# Redesigning a minibinder against AMMECR1 domain-containing protein, substitution by substitution

The target is the bacterial AMMECR1 domain-containing protein, and the binder is a 92-residue minibinder.

Target sequence: MTLDQKERKRLLTLARASMESSVTQKPLPDFGKLPDKFQEECGAFVSLHKNGELRGCIGYILPVKPLSETILEMAKAAALHDNRFYPVVQNELAQIDIEISVLTPPVEIPSYHEFQVGQHGIFIKLRGRQAVFLPQVAVEQKWDKETTLQHLCAKAGLPENAWQDPNMEFSVFEAIVFGEKE

Starting binder sequence: GVLLTRKQLELVIEALFALGFISPERDPEDVIEDVIRRLGSGKERFDAEELHEVLQEYMPGNRQFTDLFSERFLAPNATPEDAEIFSLMVPI

Co-folded model of the target and the binder:
Amino acid sequence: MTLDQKERKRLLTLARASMESSVTQKPLPDFGKLPDKFQEECGAFVSLHKNGELRGCIGYILPVKPLSETILEMAKAAALHDNRFYPVVQNELAQIDIEISVLTPPVEIPSYHEFQVGQHGIFIKLRGRQAVFLPQVAVEQKWDKETTLQHLCAKAGLPENAWQDPNMEFSVFEAIVFGEKE
Amino acid sequence: GVLLTRKQLELVIEALFALGFISPERDPEDVIEDVIRRLGSGKERFDAEELHEVLQEYMPGNRQFTDLFSERFLAPNATPEDAEIFSLMVPI
């Protein structure tokens, strides 16, 4: 899926409306007609930052709902249901910057050798535990592949060397990343 | 209410681990087995409202969990397939 600047701005407007309506407990406004491509099923993450620091970030990895619905739900989830943080409150709303990551469908890969830092987001699953990094994470942290995999295992609650386990499931994807920060 | 299969129940619990609601010190398979035992060994379908009550014992007083679960599984429009969608919810 490709997104032009108007479409990106429209998705950010949806995310902000959802966050603000959820935090203030008011109904969503009527958005009118949305572009037809927002009805395509798409995985996406909504990331909230306050003063440059993560304030919440939740997403669906797989394309199970239309992009517009995914954005509306994940904006609410990032604001209210990220257990790492207290729910966002009304007086924070003006200080929050919203970022959206729209995902390509994840592709299962046979091993970590196909994972490419700088290109791919990566999802792992092993023994009922799972975790994901978006493509920008390893680049921003300046991690190499093995360091990225070690942190991802730790994030999943697995031993740091679990990426070497032959039963680990790996999937990769790419993301279009855009935010309200101009 | 919504009736979940065993697989759908497993997916919900695995998502709660990924979202950080259930402590990573617990073992997902042990939690799944304990929950199924409390809901009724030998059942093929599990009631979402009863599941909500059992899961609260793992996360006592956690309003973010209570609200999230209610919105996804106890709302009038909830379906068992919402478990599969819920399981795809992960933090960054």
């Amino acid at each position: 899926m490709t997104l032009d600047q108007k479409e990106r701005k429209r998705l950010l407007t949806l995310a902000r409306a959802s966050m603000e309506s959820s935090v203030t407990q008011k109904p969503l406004p009527d958005f009118g007609k949305l572009p037809d491509k927002f009805q395509e099923e798409c995985g996406a993450f909504v990331s909230l930052h306050k003063n440059g620091e993560l304030r919440g970030c939740i997403g669906y990895i797989l394309p199970v709902k239309p992009l517009s619905e995914t954005i509306l739900e994940m904006a609410k989830a990032a604001a209210l249901h990220d257990n790492r943080f207290y729910p966002v409150v009304q007086n924070e709303l003006a200080q929050i910057d919203i970022e959206i990551s729209v995902l390509t469908p994840p592709v299962e890969i046979p091993s970590y050798h196909e994972f490419q830092v700088g290109q791919h987001g990566i999802f792992i699953k092993l023994r009922g535990r799972q975790a994901v990094f978006l493509p920008q994470v390893a680049v921003e942290q300046k991690w190499d592949k093995e360091t990225t995999l070690q942190h991802l295992c730790a994030k999943a609650g697995l031993p740091e060397n679990a990426w070497q386990d032959p039963n680990m499931e790996f999937s990769v994807f790419e993301a279009i990343v855009f935010g309200e920060k101009e | 209410g919504v009736l979940l299969t065993r697989k759908q129940l497993e997916l919900v619990i695995e998502a709660l681990f990924a979202l950080g609601f259930i402590s990573p010190e617990r073992d997902p398979e042990d939690v799944i087995e304990d929950v199924i035992r409390r809901l009724g060994s030998g059942k093929e379908r599990f009631d979402a409202e009863e599941l909500h009550e059992v899961l609260q014992e793992y996360m006592p007083g956690n309003r973010q969990f209570t609200d999230l679960f209610s919105e996804r599984f106890l709302a009038p429009n909830a379906t068992p397939e919402d478990a599969e969608i819920f399981s795809l919810m992960v933090p960054i």

Both the complexes and the effects on binding described here come from computation, with modelled interfaces scored to predict each outcome; nothing was measured.

## R72Y

Arg72 sits on the binder's fourth helix. It hydrogen-bonds to the target's Tyr60 and forms a salt bridge with the target's Glu73, but also lies near Lys65, a like charge. The substitution replaces it with a neutral aromatic residue.

Predicted affinity is essentially unchanged, so the starting design remains the best design so far. Tyr72 hydrogen-bonds to both Tyr60 and Glu73 and rests against Glu73. Nearby, binder Glu71 gains packing against Lys76, while Leu88 loses its backbone hydrogen bond with Ile61. Losing the salt bridge may be offset by the new hydrogen bond and relief from the like charge.

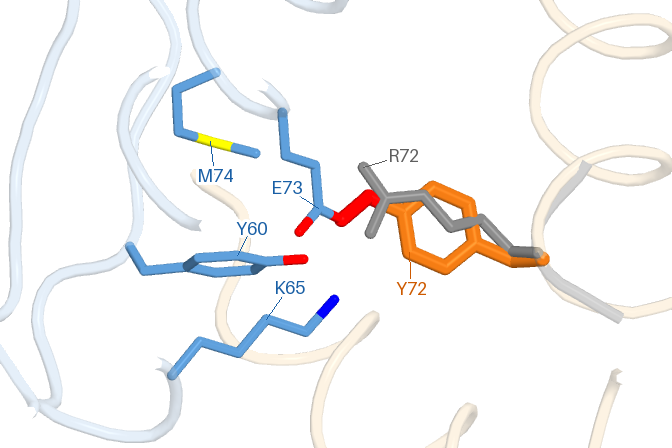
R72Y, with the old side chain in gray, the new one in orange and target residues Tyr60, Lys65, Glu73 and Met74 in blue. Only one of the repeated predictions is pictured each time, with dashes for its possible hydrogen bonds; some don't hold up in repeat predictions, and the text doesn't count them.

## I85L

Ile85, on the binder's fifth helix, packs against Tyr60, Val64 and Lys65 of the target. Leucine keeps the side chain nonpolar and the same size but changes its branching.

The calculation sees no real difference, and the starting design stays in place. Leu85 keeps only the Val64 contact. Binder Leu88 now reaches Tyr60, though it gives up its backbone hydrogen bond with Ile61. The likely reading is that one nonpolar residue substitutes adequately for another here, with neighbors sharing the contacts differently.

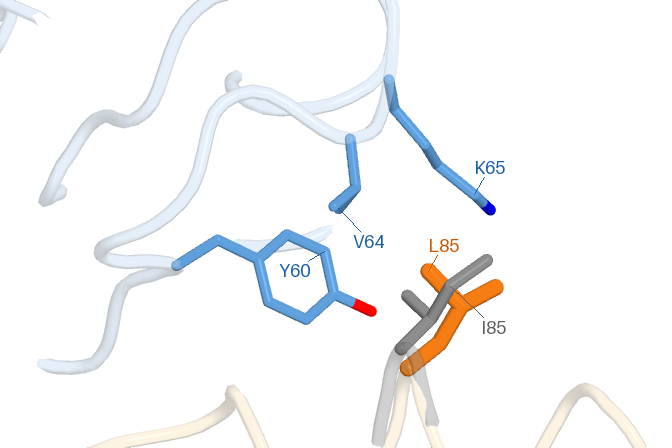
I85L beside target residues Tyr60, Val64 and Lys65.

## D27Q

Asp27 lies in a binder loop, at the margin of the interface, where it makes only slight contact with the target's Arg129. Glutamine removes the negative charge but keeps the side chain polar.

This variant is predicted to bind about as well as its parent, which is kept. Gln27 does form a hydrogen bond to Arg129. That gain may be balanced by the loss of a negative charge near a positive one.

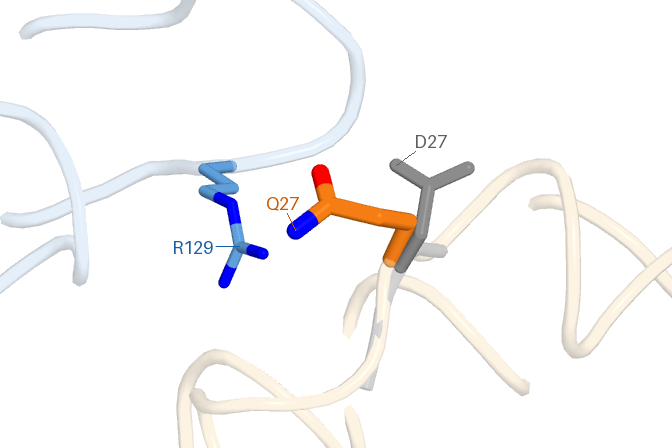
D27Q near target residue Arg129.

## I85Y

This variant returns to Ile85, with its contacts to Tyr60, Val64 and Lys65, and tries a much larger aromatic residue carrying a hydroxyl group.

Again the complex is predicted to be neither stabilized nor destabilized to any meaningful degree, and the starting design is retained. Tyr85 holds on to Val64 and Lys65 but not Tyr60, which Leu88 contacts instead. As with leucine, the backbone hydrogen bond between Leu88 and Ile61 disappears. The position seems to tolerate changes in size and shape, perhaps because Leu88 covers the ground that residue 85 gives up.

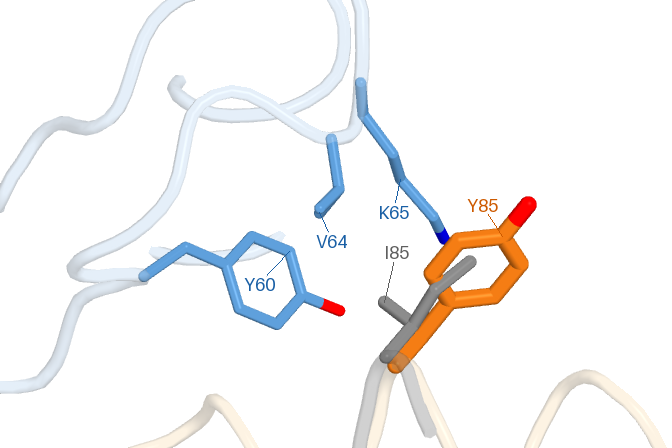
I85Y beside target residues Tyr60, Val64 and Lys65.

## F21W

Phe21 occupies a binder loop after the first helix and packs against the target's Asn83. Tryptophan is also aromatic, but larger.

Predicted affinity neither rises nor falls appreciably, so there is still no replacement for the starting design. Trp21 keeps Asn83 and adds His81. Elsewhere, however, binder Asn62 loses its hydrogen bond to Asn83, and the Gln64 side chain loses one to the backbone of Asp82. The wider aromatic surface may be compensating for those lost polar contacts.

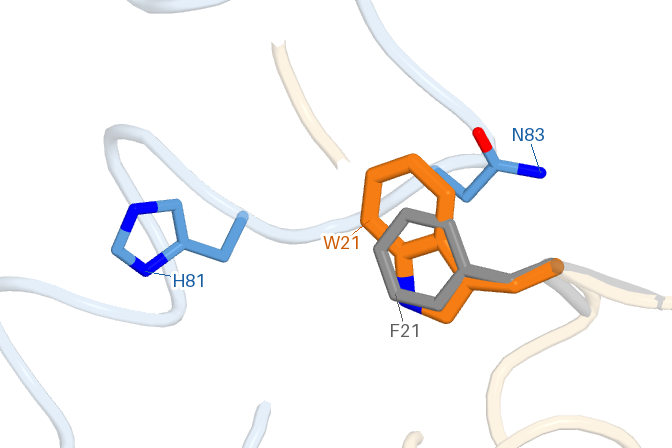
F21W beside target residues His81 and Asn83.

## D67E

Asp67 is on the binder's fourth helix, where it comes only marginally close to the target's His81. Glutamate preserves the negative charge and lengthens the side chain.

This one is a better predicted binder, and D67E is carried forward in the best design so far. Yet Glu67 also makes no more than glancing contact with His81, and no other listed contact changes. The contacts therefore don't explain the gain.

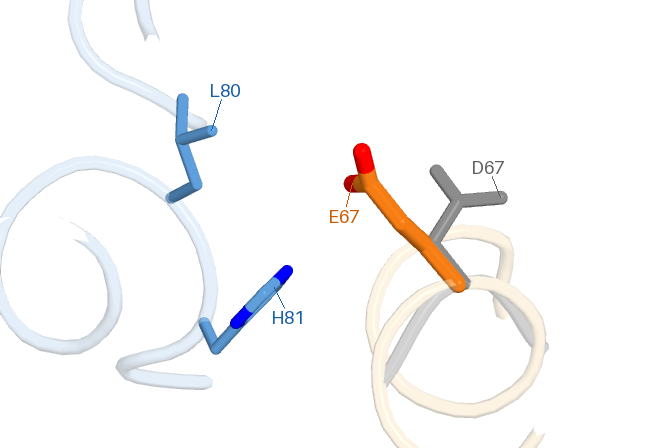
D67E near target residues Leu80 and His81.

## I92S

Ile92 is the binder's last residue. Its side chain packs against Phe45, Cys57 and Leu134, while its backbone hydrogen-bonds with Cys57, Arg84 and Lys155. Serine is smaller and polar.

The substitution is favored by the calculation, and the best design so far now carries D67E and I92S. Ser92 touches the same target residues and keeps all the backbone hydrogen bonds. Ile61 changes partners, losing its packing with binder Val90 and gaining it with Leu88. Nothing in these contacts clearly accounts for the improvement; they show only that the chain end can stay in place without a large nonpolar side chain.

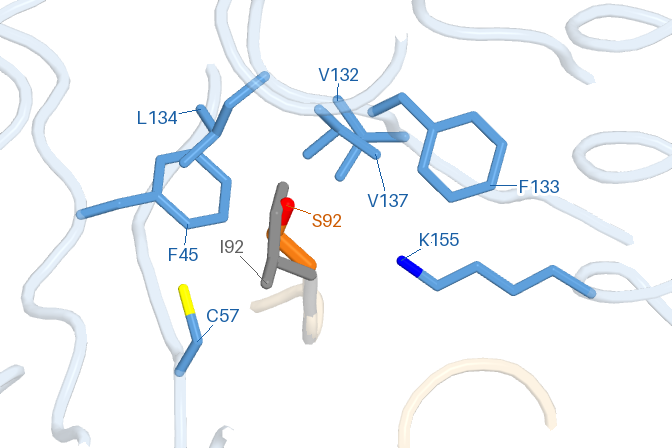
I92S among target residues Phe45, Cys57, Val132, Phe133, Leu134, Val137 and Lys155.

## V90L

Val90 lies on the binder's short terminal strand, packing against Phe45 and Val132 and sharing backbone hydrogen bonding with Gly59. Leucine is a larger nonpolar residue.

The complex is predicted to be stabilized, and V90L joins the best design so far. Leu90 retains the earlier contacts and extends them to Ile61, Phe123 and Gln130. In exchange, Ser87 loses a backbone hydrogen bond to Gln130, and Ser92 loses its packing against Cys57. The probable reason is size: leucine buries more nonpolar surface among largely nonpolar target residues.

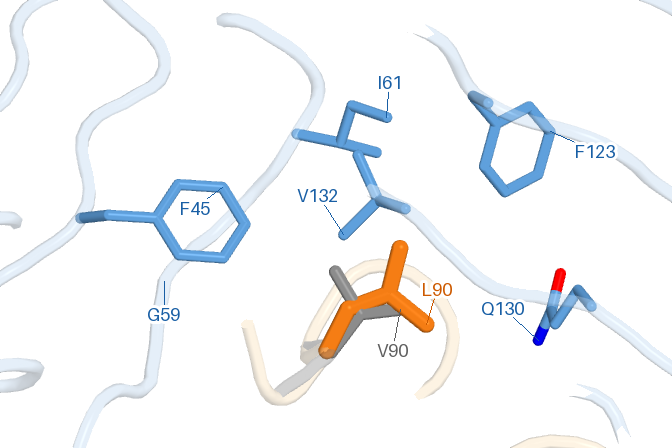
V90L among target residues Phe45, Gly59, Ile61, Phe123, Gln130 and Val132.

## R26E

Arg26 is in the binder loop preceding the second helix. Its one listed contact is a hydrogen bond from its own backbone to the target's Arg129. Glutamate reverses the side chain's charge.

The prediction barely moves, and the best design so far is left as it was. Glu26 makes the same backbone hydrogen bond. Since the contact doesn't depend on the side chain, even a reversed charge probably has little to act on.

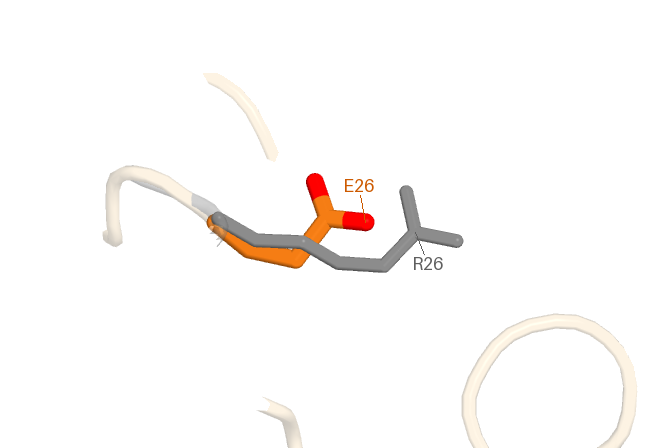
R26E, where no target residue is close enough to be drawn.

## F21N

Here Phe21, still packed against Asn83, is replaced by asparagine, which is smaller, polar and not aromatic.

Predicted affinity falls steeply, making this a much poorer predicted binder; the substitution is dropped. Asn21 hardly meets Asn83, and Leu88 loses its packing against Ile61 some distance away. The likely cause is the loss of the aromatic surface, which tryptophan preserved at this position.

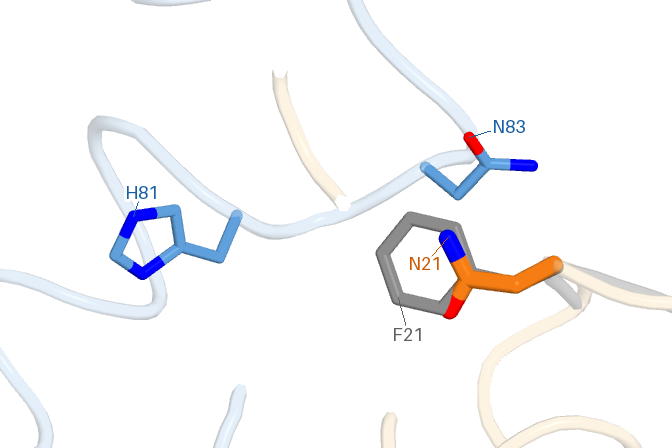
F21N beside target residues His81 and Asn83.

## E14Q

Glu14, on the binder's first helix, forms a salt bridge with the target's Lys125 and packs against Gly128. Glutamine is similar in size but uncharged.

The calculation is indifferent to the exchange, and Glu14 remains in the best design so far. Gln14 keeps the Gly128 contact without the salt bridge, while Ser87 regains a backbone hydrogen bond to Gln130. The charge pair may be worth little here, or that regained bond may help cover its loss.

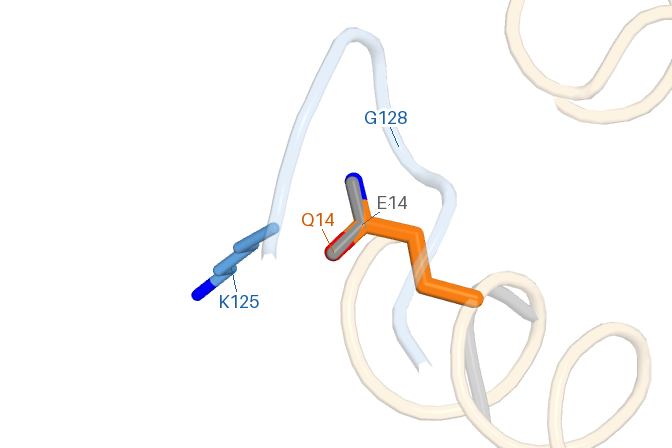
E14Q beside target residues Lys125 and Gly128.

## D27N

Asp27 still makes only slight contact with Arg129. Asparagine removes its charge with almost no change in size.

The variant is predicted to perform on a par with the best design so far, which stands. Asn27 touches Arg129 as lightly as Asp27 did, without the hydrogen bond glutamine formed. Taken with the glutamine variant, this suggests that the loop position contributes little through either charge or polarity.

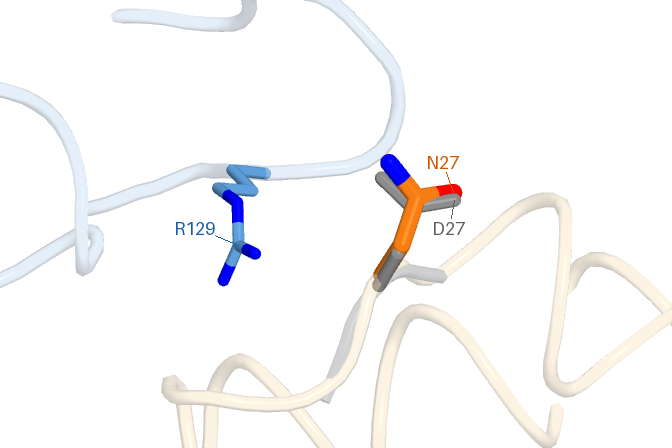
D27N near target residue Arg129.

## L88T/P91I

Two residues change together. Leu88, on the fifth helix, packs against Ile61, Leu62 and Val64 and shares a backbone hydrogen bond with Ile61; threonine is smaller and partly polar. Pro91, on the terminal strand, contributes a backbone hydrogen bond to Lys155; isoleucine offers a larger nonpolar side chain.

The pair gives a better predicted binder, and both substitutions enter the best design so far. Thr88 keeps the backbone bond and Leu62 but loses its packing on Ile61 and Val64. Ile91 keeps its backbone bond and now packs against Ile58 and Arg84. Glu14's salt bridge with Lys125 is lost. Ile91's added nonpolar contact is a plausible source of the gain, but the two effects cannot be separated.

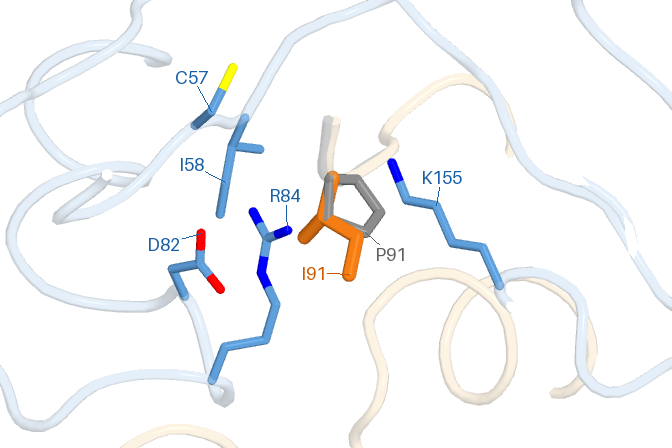
P91I among target residues Cys57, Ile58, Asp82, Arg84 and Lys155.

## S87N

Ser87, on the fifth helix, only grazes the target's Gln130. Asparagine is larger and still polar.

No meaningful shift in affinity is predicted, and Ser87 is kept. Asn87 makes a hydrogen bond to Gln130 through its backbone, but Ala18 on the first helix loses its packing against that same residue. The two changes may roughly cancel.

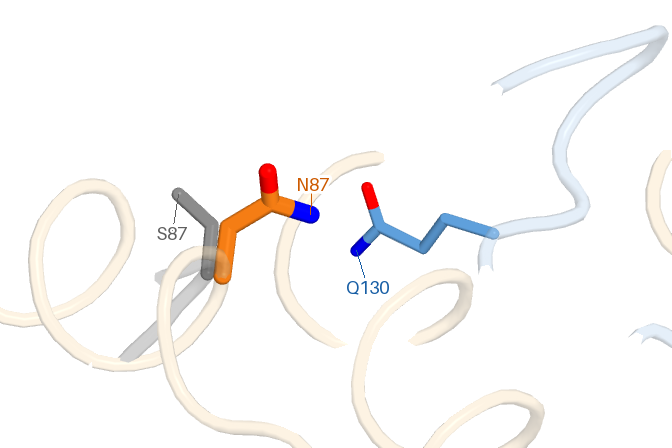
S87N near target residue Gln130.

## F21Y/S92A

This variant joins Phe21, packed on Asn83, with Ser92, which packs on Phe45 and Leu134 and makes backbone hydrogen bonds with Cys57 and Arg84. Tyrosine adds a hydroxyl group to the aromatic ring; alanine removes one from a small side chain.

Together they leave predicted affinity about level, so neither is adopted. Tyr21 keeps Asn83 and its side chain hydrogen-bonds to the backbone of His81. Ala92 regains packing on Cys57 and a backbone hydrogen bond to Lys155. Both replacements keep the broad character of the originals, which may be why little changes, though opposing effects could be hidden in the pair.

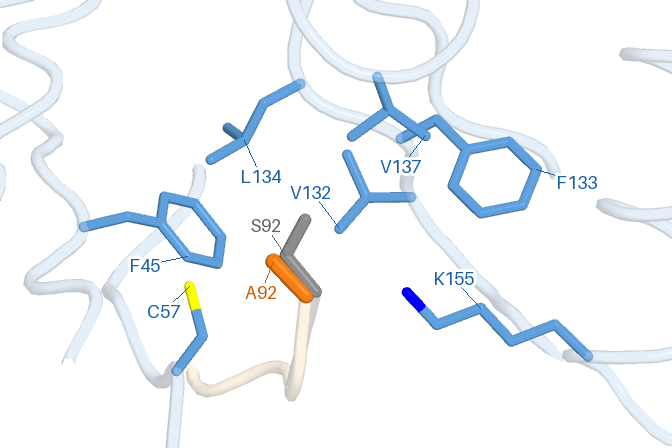
S92A among target residues Phe45, Cys57, Val132, Phe133, Leu134, Val137 and Lys155.

## The final design

The overall best combines D67E, I92S, V90L, L88T and P91I, and is a far better predicted binder than the starting design.

Final binder sequence: GVLLTRKQLELVIEALFALGFISPERDPEDVIEDVIRRLGSGKERFDAEELHEVLQEYMPGNRQFTELFSERFLAPNATPEDAEIFSTMLIS

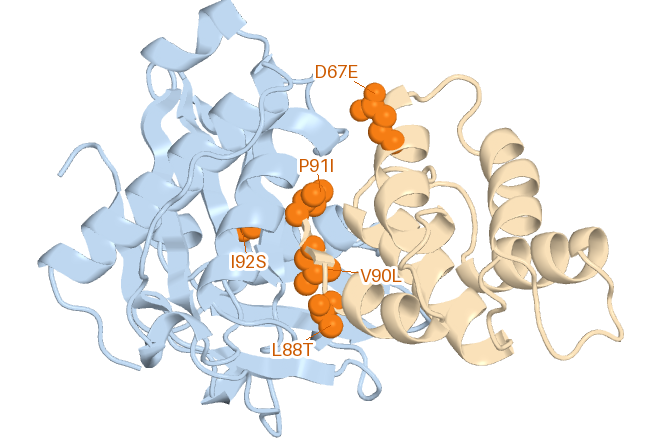
The whole final complex, with the target pale blue, the binder pale orange and the side chains that differ from the start shown as orange spheres.

## What this target wants from a binder

The predictions favor a nonpolar terminal strand. Position 90 benefits from leucine's size among Phe45, Ile61, Phe123 and Val132. Isoleucine at 91 probably helps too, though it was tried only alongside threonine at 88. At 92, serine is favored over isoleucine, while backbone hydrogen bonds hold the chain end against the target.

Position 21 needs an aromatic side chain near Asn83. Phenylalanine and tryptophan are predicted to serve equally well, and tyrosine appears acceptable, though it was tested only with a second change. Small, polar asparagine is the clearest thing to avoid.

Glutamate is preferred to aspartate at 67, for reasons the contacts don't reveal. Positions 14, 26, 27, 72, 85 and 87 tolerate the substitutions tried, so they offer room for change but no demonstrated gain. The broader lesson is to fill the nonpolar surface beside the terminal strand, keep the aromatic anchor, and not assume that an added hydrogen bond or salt bridge will raise predicted affinity.